# Side-chain swaps in a minibinder against 6-pyruvoyl tetrahydrobiopterin synthase

The target is isoform 2 of 6-pyruvoyl tetrahydrobiopterin synthase from Percomorphaceae.

Target sequence: MAESSGNPPAERIGYITRVQSFSACHRLHSLRLSDEENKEVYGKCNNPYGHGHNYKVEVTVRGKIDPVTGMVMNLTDLKKCIEIRTFHQTFLLSLTSTTENLAVYIWDNMAKALPASLPYEIRIHETDKNIVVYRGE

Starting binder: SRFTPEQMREAIREVYAENGLEEDGEELLVEFDEYFADYPNFTIPPEVFLAKLRSLAKQVKALQ

Backbone model:
């Protein structure tokens, strides 16, 4: 009886999400607008000292589930790579920018730090009702 | 007076060093320099910046 082989095991795709909650002061301000335009567009959110938020940032990666380890990637490595970087990125953007721009900035820096196939989605809950999603497009 | 980006860099290095986060601080400075390359004339009151920076450093330290 000839043994049937040569088909690779079916690849299984997993999604893992790291959720990061943190407190930040967030100012809405555009460097492409005058001070008067900024006050008119953003109102009280243009306060130079910021507007306090409890953000929740969800970083999702997508990839093959390794058949030996059972992981898409090591969660401890994802935590180390994303967690501190996300705090730094939110800090920098909290000085000048919007939640949409924060999502793009986090994505761009995640894409530099991780294998190109892994980044899938950045989801930021600015409030329980205001959610920004960016998928690298 | 107000902090310039150069003074902000100095504050980042000092506050992170005070928290034992020297390597993380150098990584932040790389991102800081990339971000503020387009905004060399940005300034911020020192007390506002330091409050934000010290809050950040505490949160990063708690992750260690």
């Amino acid at each position: 009886m000839a043994e049937s082989s040569g088909n690779p095991p079916a690849e299984r795709i997993g999604y893992i999400t790291r959720v990061q909650s943190f407190s930040a002061c967030h100012r809405l301000h555009s460097l492409r607008l005058s001070d008067e335009e900024n006050k008119e567009v953003y109102g009280k959110c243009n306060n130079p000292y910021g507007h306090g938020h409890n953000y929740k940032v969800e970083v999702t990666v997508r990839g093959k589930i390794d058949p030996v380890t059972g992981m898409v990637m090591n969660l401890t490595d994802l935590k180390k790579c994303i967690e501190i970087r996300t705090f730094h990125q939110t800090f920098l953007l909290s000085l000048t920018s919007t939640t949409e721009n924060l999502a793009v900035y986090i994505w761009d820096n995640m894409a530099k730090a991780l294998p190109a196939s892994l980044p899938y989605e950045i989801r930021i809950h600015e409030t329980d009702k205001n959610i920004v999603v960016y998928r690298g497009e | 007076s107000r902090f310039t980006p150069e003074q902000m860099r100095e504050a980042i290095r000092e506050v992170y060093a005070e928290n034992g986060l020297e390597e993380d601080g150098e990584e932040l400075l790389v991102e800081f320099d990339e971000y503020f390359a387009d905004y060399p004339n940005f300034t911020i009151p020192p007390e506002v910046f330091l409050a934000k920076l010290r809050s950040l450093a505490k949160q990063v330290k708690a992750l260690q």

Every structure and outcome here is a model's prediction, untested by experiment.

## E31M + V48I + L53N

What happens when binder helices 2 and 3 take these swaps together? The modelled interaction gets weaker. In the starting design, Glu31 forms a salt bridge with the target's Arg85, while Val48 and Leu53 rest against its Tyr49 and Phe91. Losing a charge pair or putting an amide against an aromatic ring could each hurt, but the variant cannot be placed reliably, so the cause stays open.

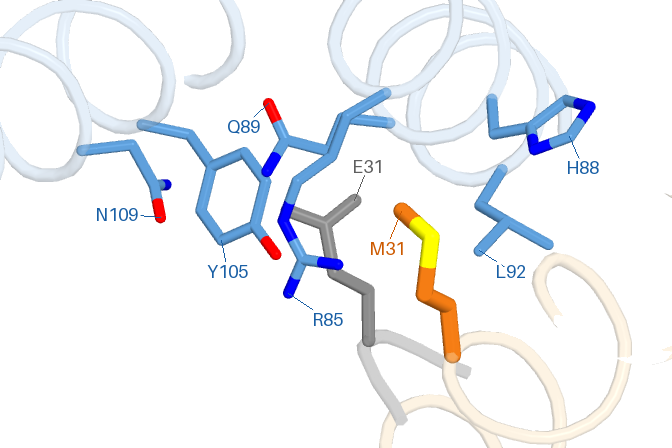
E31M near the target's Arg85, Gln89 and Leu92, with the old side chain gray, the new one orange and target residues blue. These views use one predicted model apiece and draw its polar contacts as dashes; the text counts only contacts that most of the models share.

## Y35W

Does a larger ring help in helix 2? Predicted binding is about the same. Tyr35 lies against the target's Leu92 and Leu93 and hydrogen-bonds to Thr96. Tryptophan bonds to the Leu92 backbone instead and touches Leu92, Leu95 and Thr96, while binder Phe36 loses the target's Leu95. Gains and losses seem to cancel.

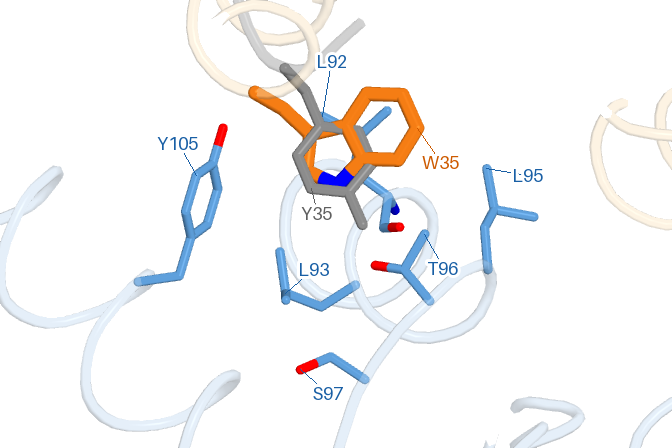
Y35W with the target's Leu92, Leu93, Leu95 and Thr96.

## Y39R

Can the loop after helix 2 take a positive charge? The modelled interaction hardly changes. Tyr39 leans on the target's Leu31, whereas arginine only grazes its Thr96, suggesting that this ring contributes little.

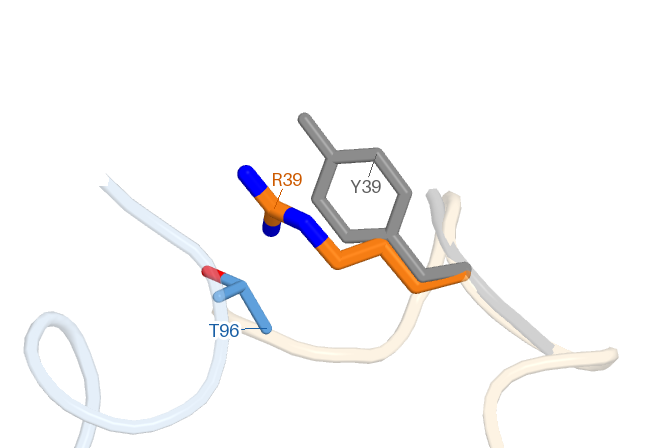
Y39R near the target's Thr96, with the old binder superimposed on the new pose.

## Q59S

What about a shorter polar side chain in helix 3? Predicted binding holds level. Serine keeps Gln59's contact with the target's Phe87 but drops its hydrogen bond to the Ser23 backbone. That bond appears dispensable in the starting design, which remains the incumbent.

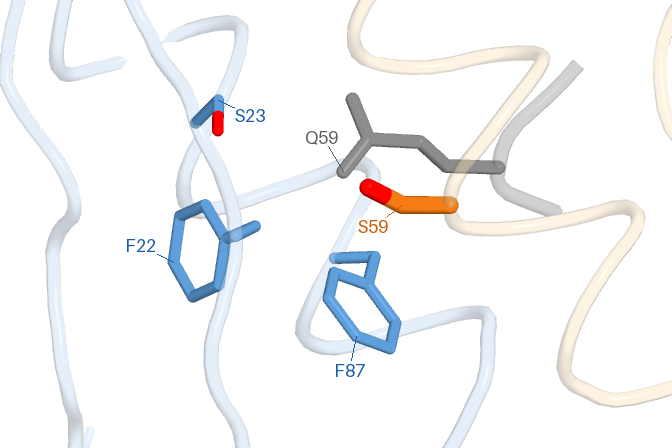
Q59S with the target's Phe22, Ser23 and Phe87.

## F42Y + V48E + A51S

How does the binder fare with more polar groups in the loop and helix 3? It is predicted to bind better, and this variant becomes the incumbent. Phe42 touches the target's Leu95 and Thr96; tyrosine touches its Leu31 and Thr96 and hydrogen-bonds to the Leu95 backbone. Glu48 gives up valine's contact with the target's Tyr49 and just brushes Pro48, and position 51 has no lasting contact before or after. Binder Glu31 also reaches the target's Leu92 and Tyr105. The new tyrosine bond is a plausible contributor, though this variant cannot separate the swaps.

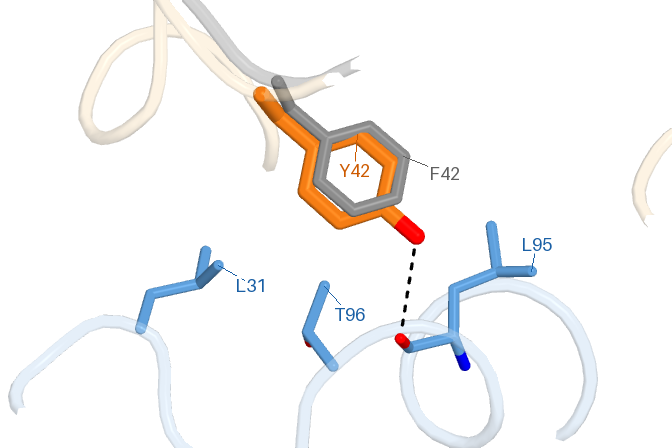
F42Y with the target's Leu31, Leu95 and Thr96.

## K52P

What does proline do within helix 3? The modelled interaction gets much stronger, and the swap is carried forward. Lys52 touches the target's Cys25 and bonds to its backbone. Proline nestles among the target's Ala24, Cys25, His53 and Phe91, and its own backbone bonds to Ser23. Elsewhere, binder Met8 reaches the target's Leu95 and Tyr42 bonds to its Arg27, while binder Glu31 loses its recent contacts.

Proline often disrupts helices because it lacks a backbone NH. Here its compact, rigid ring probably lets the helix sit closer to the target than a long lysine allows.

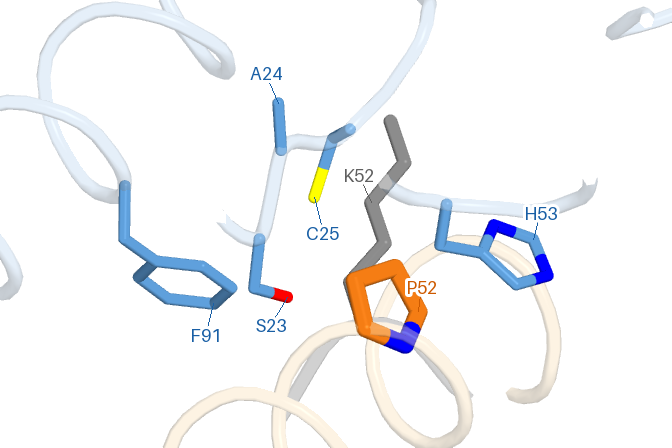
K52P with the target's Ser23, Ala24, Cys25, His53 and Phe91, the old binder superimposed on the new pose.

## E47H

Does removing a negative charge early in helix 3 matter? The prediction is essentially unchanged. Neither glutamate nor histidine keeps in contact with the target, which likely explains the indifference.

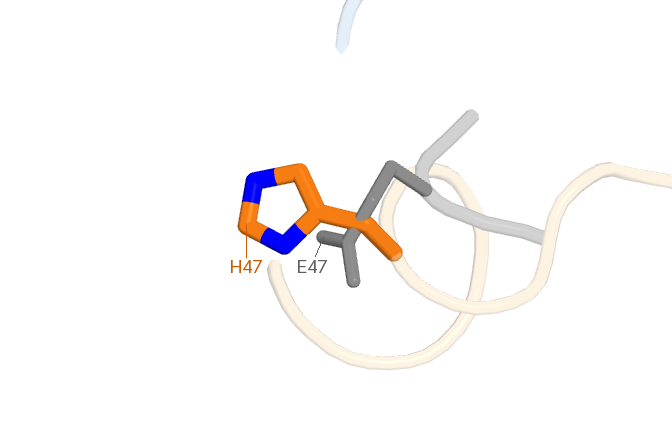
E47H, with no target residue near enough to draw.

## P5H + Y39R + Q59F

What follows from changing helix 1, the loop and helix 3 at once? This variant is predicted to bind far worse. Position 5 stays clear of the target, and Arg39 only skims its Leu31 and Thr96. In the incumbent, Gln59 bonds to the backbone of the target's Ser21 and Ser23; phenylalanine cannot, and lies against Gln20 and Phe87. The binder shifts, and its Met8, Tyr42 and Thr43 lose contacts. Since Y39R was harmless earlier, Q59F is the likeliest cause.

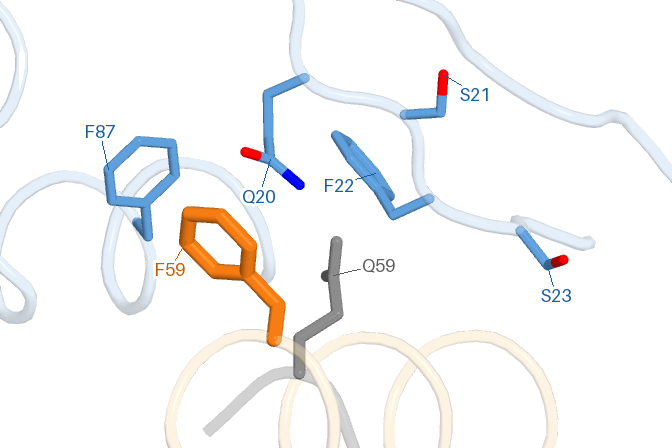
Q59F with the target's Gln20, Ser21, Ser23 and Phe87.

## Q59K

Can lysine stand in for that glutamine? The modelled interaction weakens. Lysine bonds to the target's Ser21 and Asn54 and touches Phe22 and Phe87, but glutamine's backbone bonds are gone, as is the link from binder Tyr42 to the target's Arg27. An amide both donates and accepts hydrogen bonds, which may suit a strand's edge better than lysine, a pure donor.

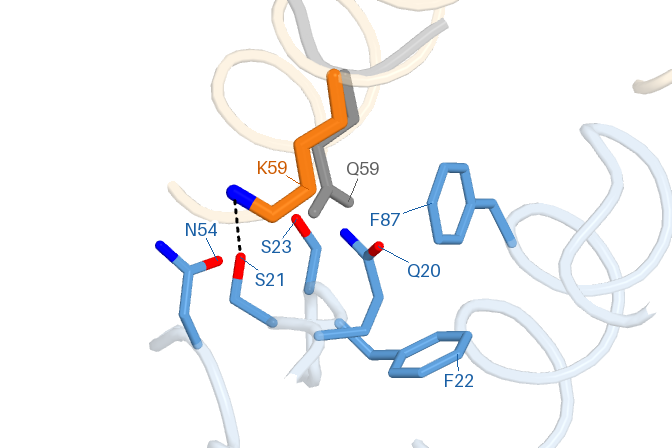
Q59K with the target's Ser21, Phe22, Ser23, Asn54 and Phe87.

## Y39W

Would a broader ring suit the loop? Predicted binding neither rises nor falls appreciably. Tryptophan rests on the target's Leu31 just as tyrosine does, so the extra surface apparently finds little to cover.

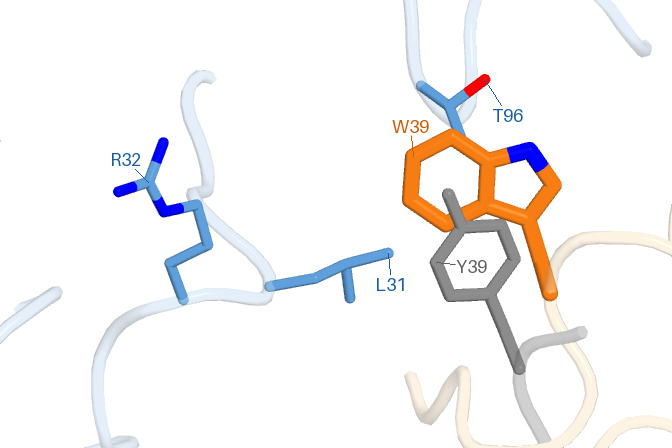
Y39W with the target's Leu31, Arg32 and Thr96.

## Q59F

What does phenylalanine at 59 do alone? The modelled interaction gets much weaker. Again the bonds to the target's Ser21 and Ser23 backbone give way to ring contacts with Gln20 and Phe87, and binder Met8, Phe36 and Tyr42 lose contacts farther off. This swap is thus enough to produce a large loss. Because serine was tolerated, albeit in an earlier design, bulk against a polar backbone may matter as well as the missing bonds.

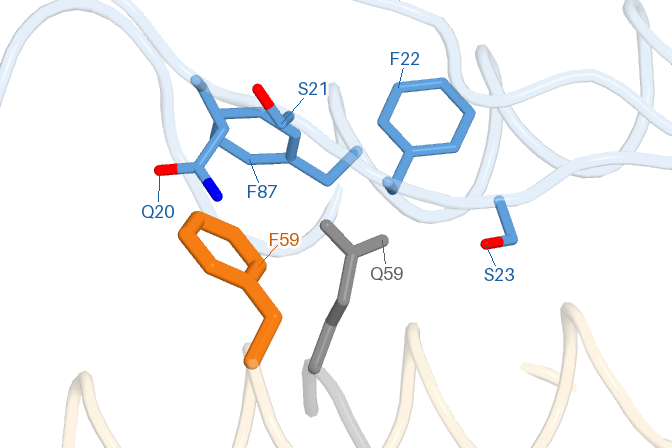
Q59F with the target's Gln20, Ser21, Phe22, Ser23 and Phe87.

## E31W + E48G + Q59N

How do a large ring in helix 2 and smaller residues in helix 3 combine? The variant is predicted to bind worse. Trp31 lies against the target's Arg85 and Gln89, losing glutamate's bond to Gln89. Gly48, like the glutamate before it, scarcely meets the target. Asn59 keeps the target's Phe87 but not the backbone bonds, perhaps because its amide is held one carbon short. Glycine may also loosen the helix, so no single swap can be blamed.

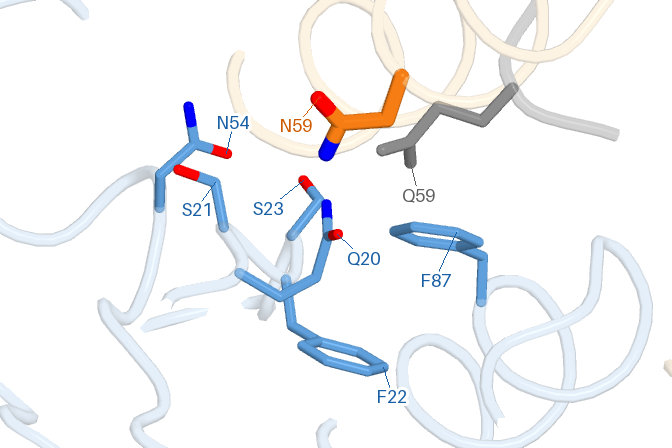
Q59N with the target's Ser21, Ser23, Asn54 and Phe87.

## Y35E

What if an acid replaces the tyrosine in helix 2? The modelled interaction gets stronger, making this the incumbent. Tyr35 lies against the target's Leu92 and Leu93; glutamate leaves them to touch and hydrogen-bond with Thr96. Binder Tyr39 also reaches the target's Thr96, while Tyr42 and Thr43 lose their bonds to its Arg27. A slimmer side chain may let the neighbouring loop settle, although the contacts do not fully explain the gain.

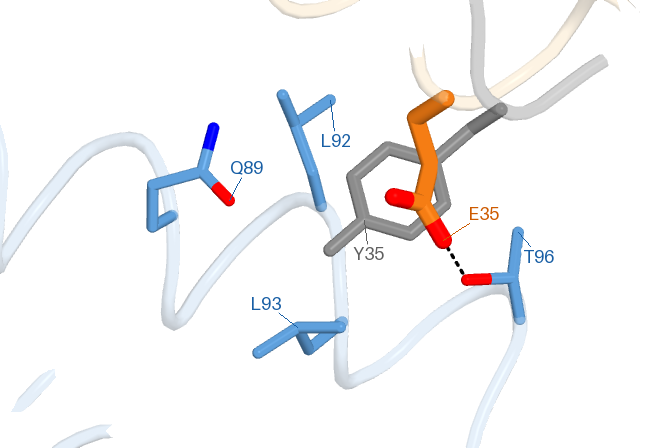
Y35E with the target's Gln89, Leu92, Leu93 and Thr96.

## P5T + Y39R + P52K

What if both these prolines are replaced and arginine enters the loop? Predicted binding falls sharply. Position 5 remains out of contact, and Arg39 keeps the target's Thr96 but loses its Leu31, as does binder Tyr42. Lys52 retains the target's Cys25 and Phe91 but gives up Ala24, His53 and the bond to Ser23. The loss fits the earlier gain from K52P, though the other swaps may contribute.

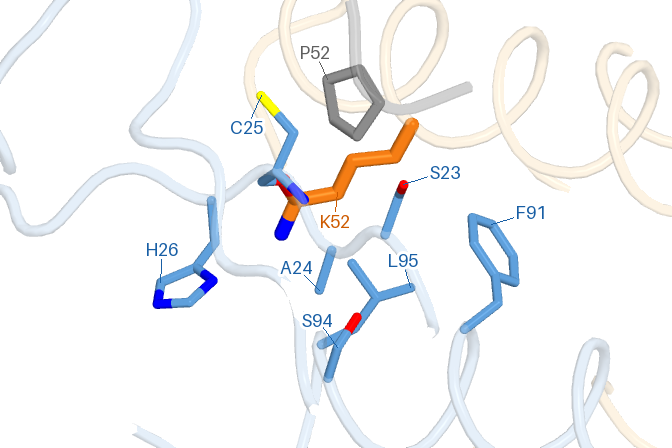
P52K with the target's Ser23, Ala24, Cys25 and Phe91.

## L28Y + E35Y + E48D

How do tyrosines in helix 2 fare alongside a shorter acid in helix 3? The design is predicted to bind much worse. Tyr28 keeps leucine's contacts with the target's His88 and Leu92 and adds a bond to the His88 backbone. Tyr35 regains the target's Leu92 and Leu93 while still bonding to Thr96, and Asp48 stays marginal. However, binder Pro52 loses its bond to the target's Ser23, and Tyr42 leaves the target's Leu31. The added bulk may lever the binder out of position, but the swaps' shares are unknown.

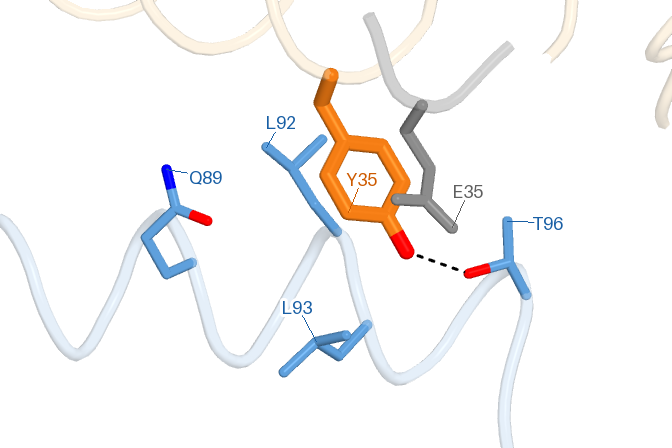
E35Y with the target's Gln89, Leu92, Leu93 and Thr96.

## Y42F

Does the hydroxyl on this loop residue matter? Without it, the modelled interaction gets weaker. Phenylalanine still touches the target's Leu31 and Leu95 but cannot bond to the Leu95 backbone. Only the hydroxyl differs, which supports that bond as a real contributor in the model.

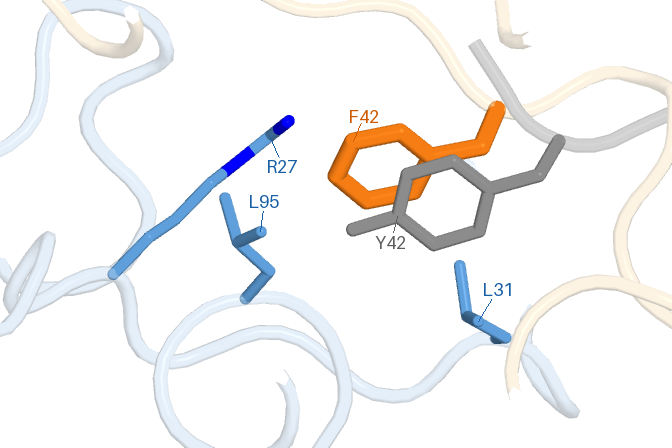
Y42F with the target's Arg27, Leu31 and Leu95.

## What the target wants

The best design carries Y35E + F42Y + V48E + A51S + K52P and is predicted to bind far better than the start.

Final binder: SRFTPEQMREAIREVYAENGLEEDGEELLVEFDEEFADYPNYTIPPEEFLSPLRSLAKQVKALQ

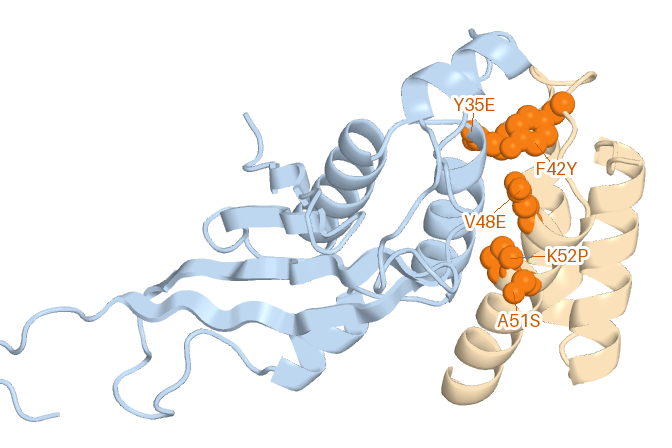
The final complex, with the target pale blue, the binder pale orange and the changed side chains as orange spheres.

The predictions favor a nonpolar core, with binder Leu28, Phe32, Phe36, Phe49, Leu53 and Leu56 covering the target's Phe87, His88, Phe91, Leu92 and Leu95. None of these binder residues was swapped alone, so their importance is inferred from contacts. The same holds for binder Tyr16, bonded to the target's His88, and Glu31, paired with its Arg85.

Around that core, the predictions favor compact proline at 52 beside the target's Ser23 to Cys25, tyrosine at 42 to reach its Leu95 backbone, glutamate over an aromatic ring at 35 beside its Thr96, and glutamine at 59 along its Ser21 to Ser23 backbone. Positions 39 and 47 tolerate the single swaps tried. The choices to avoid are phenylalanine or lysine at 59, lysine at 52 and phenylalanine at 42.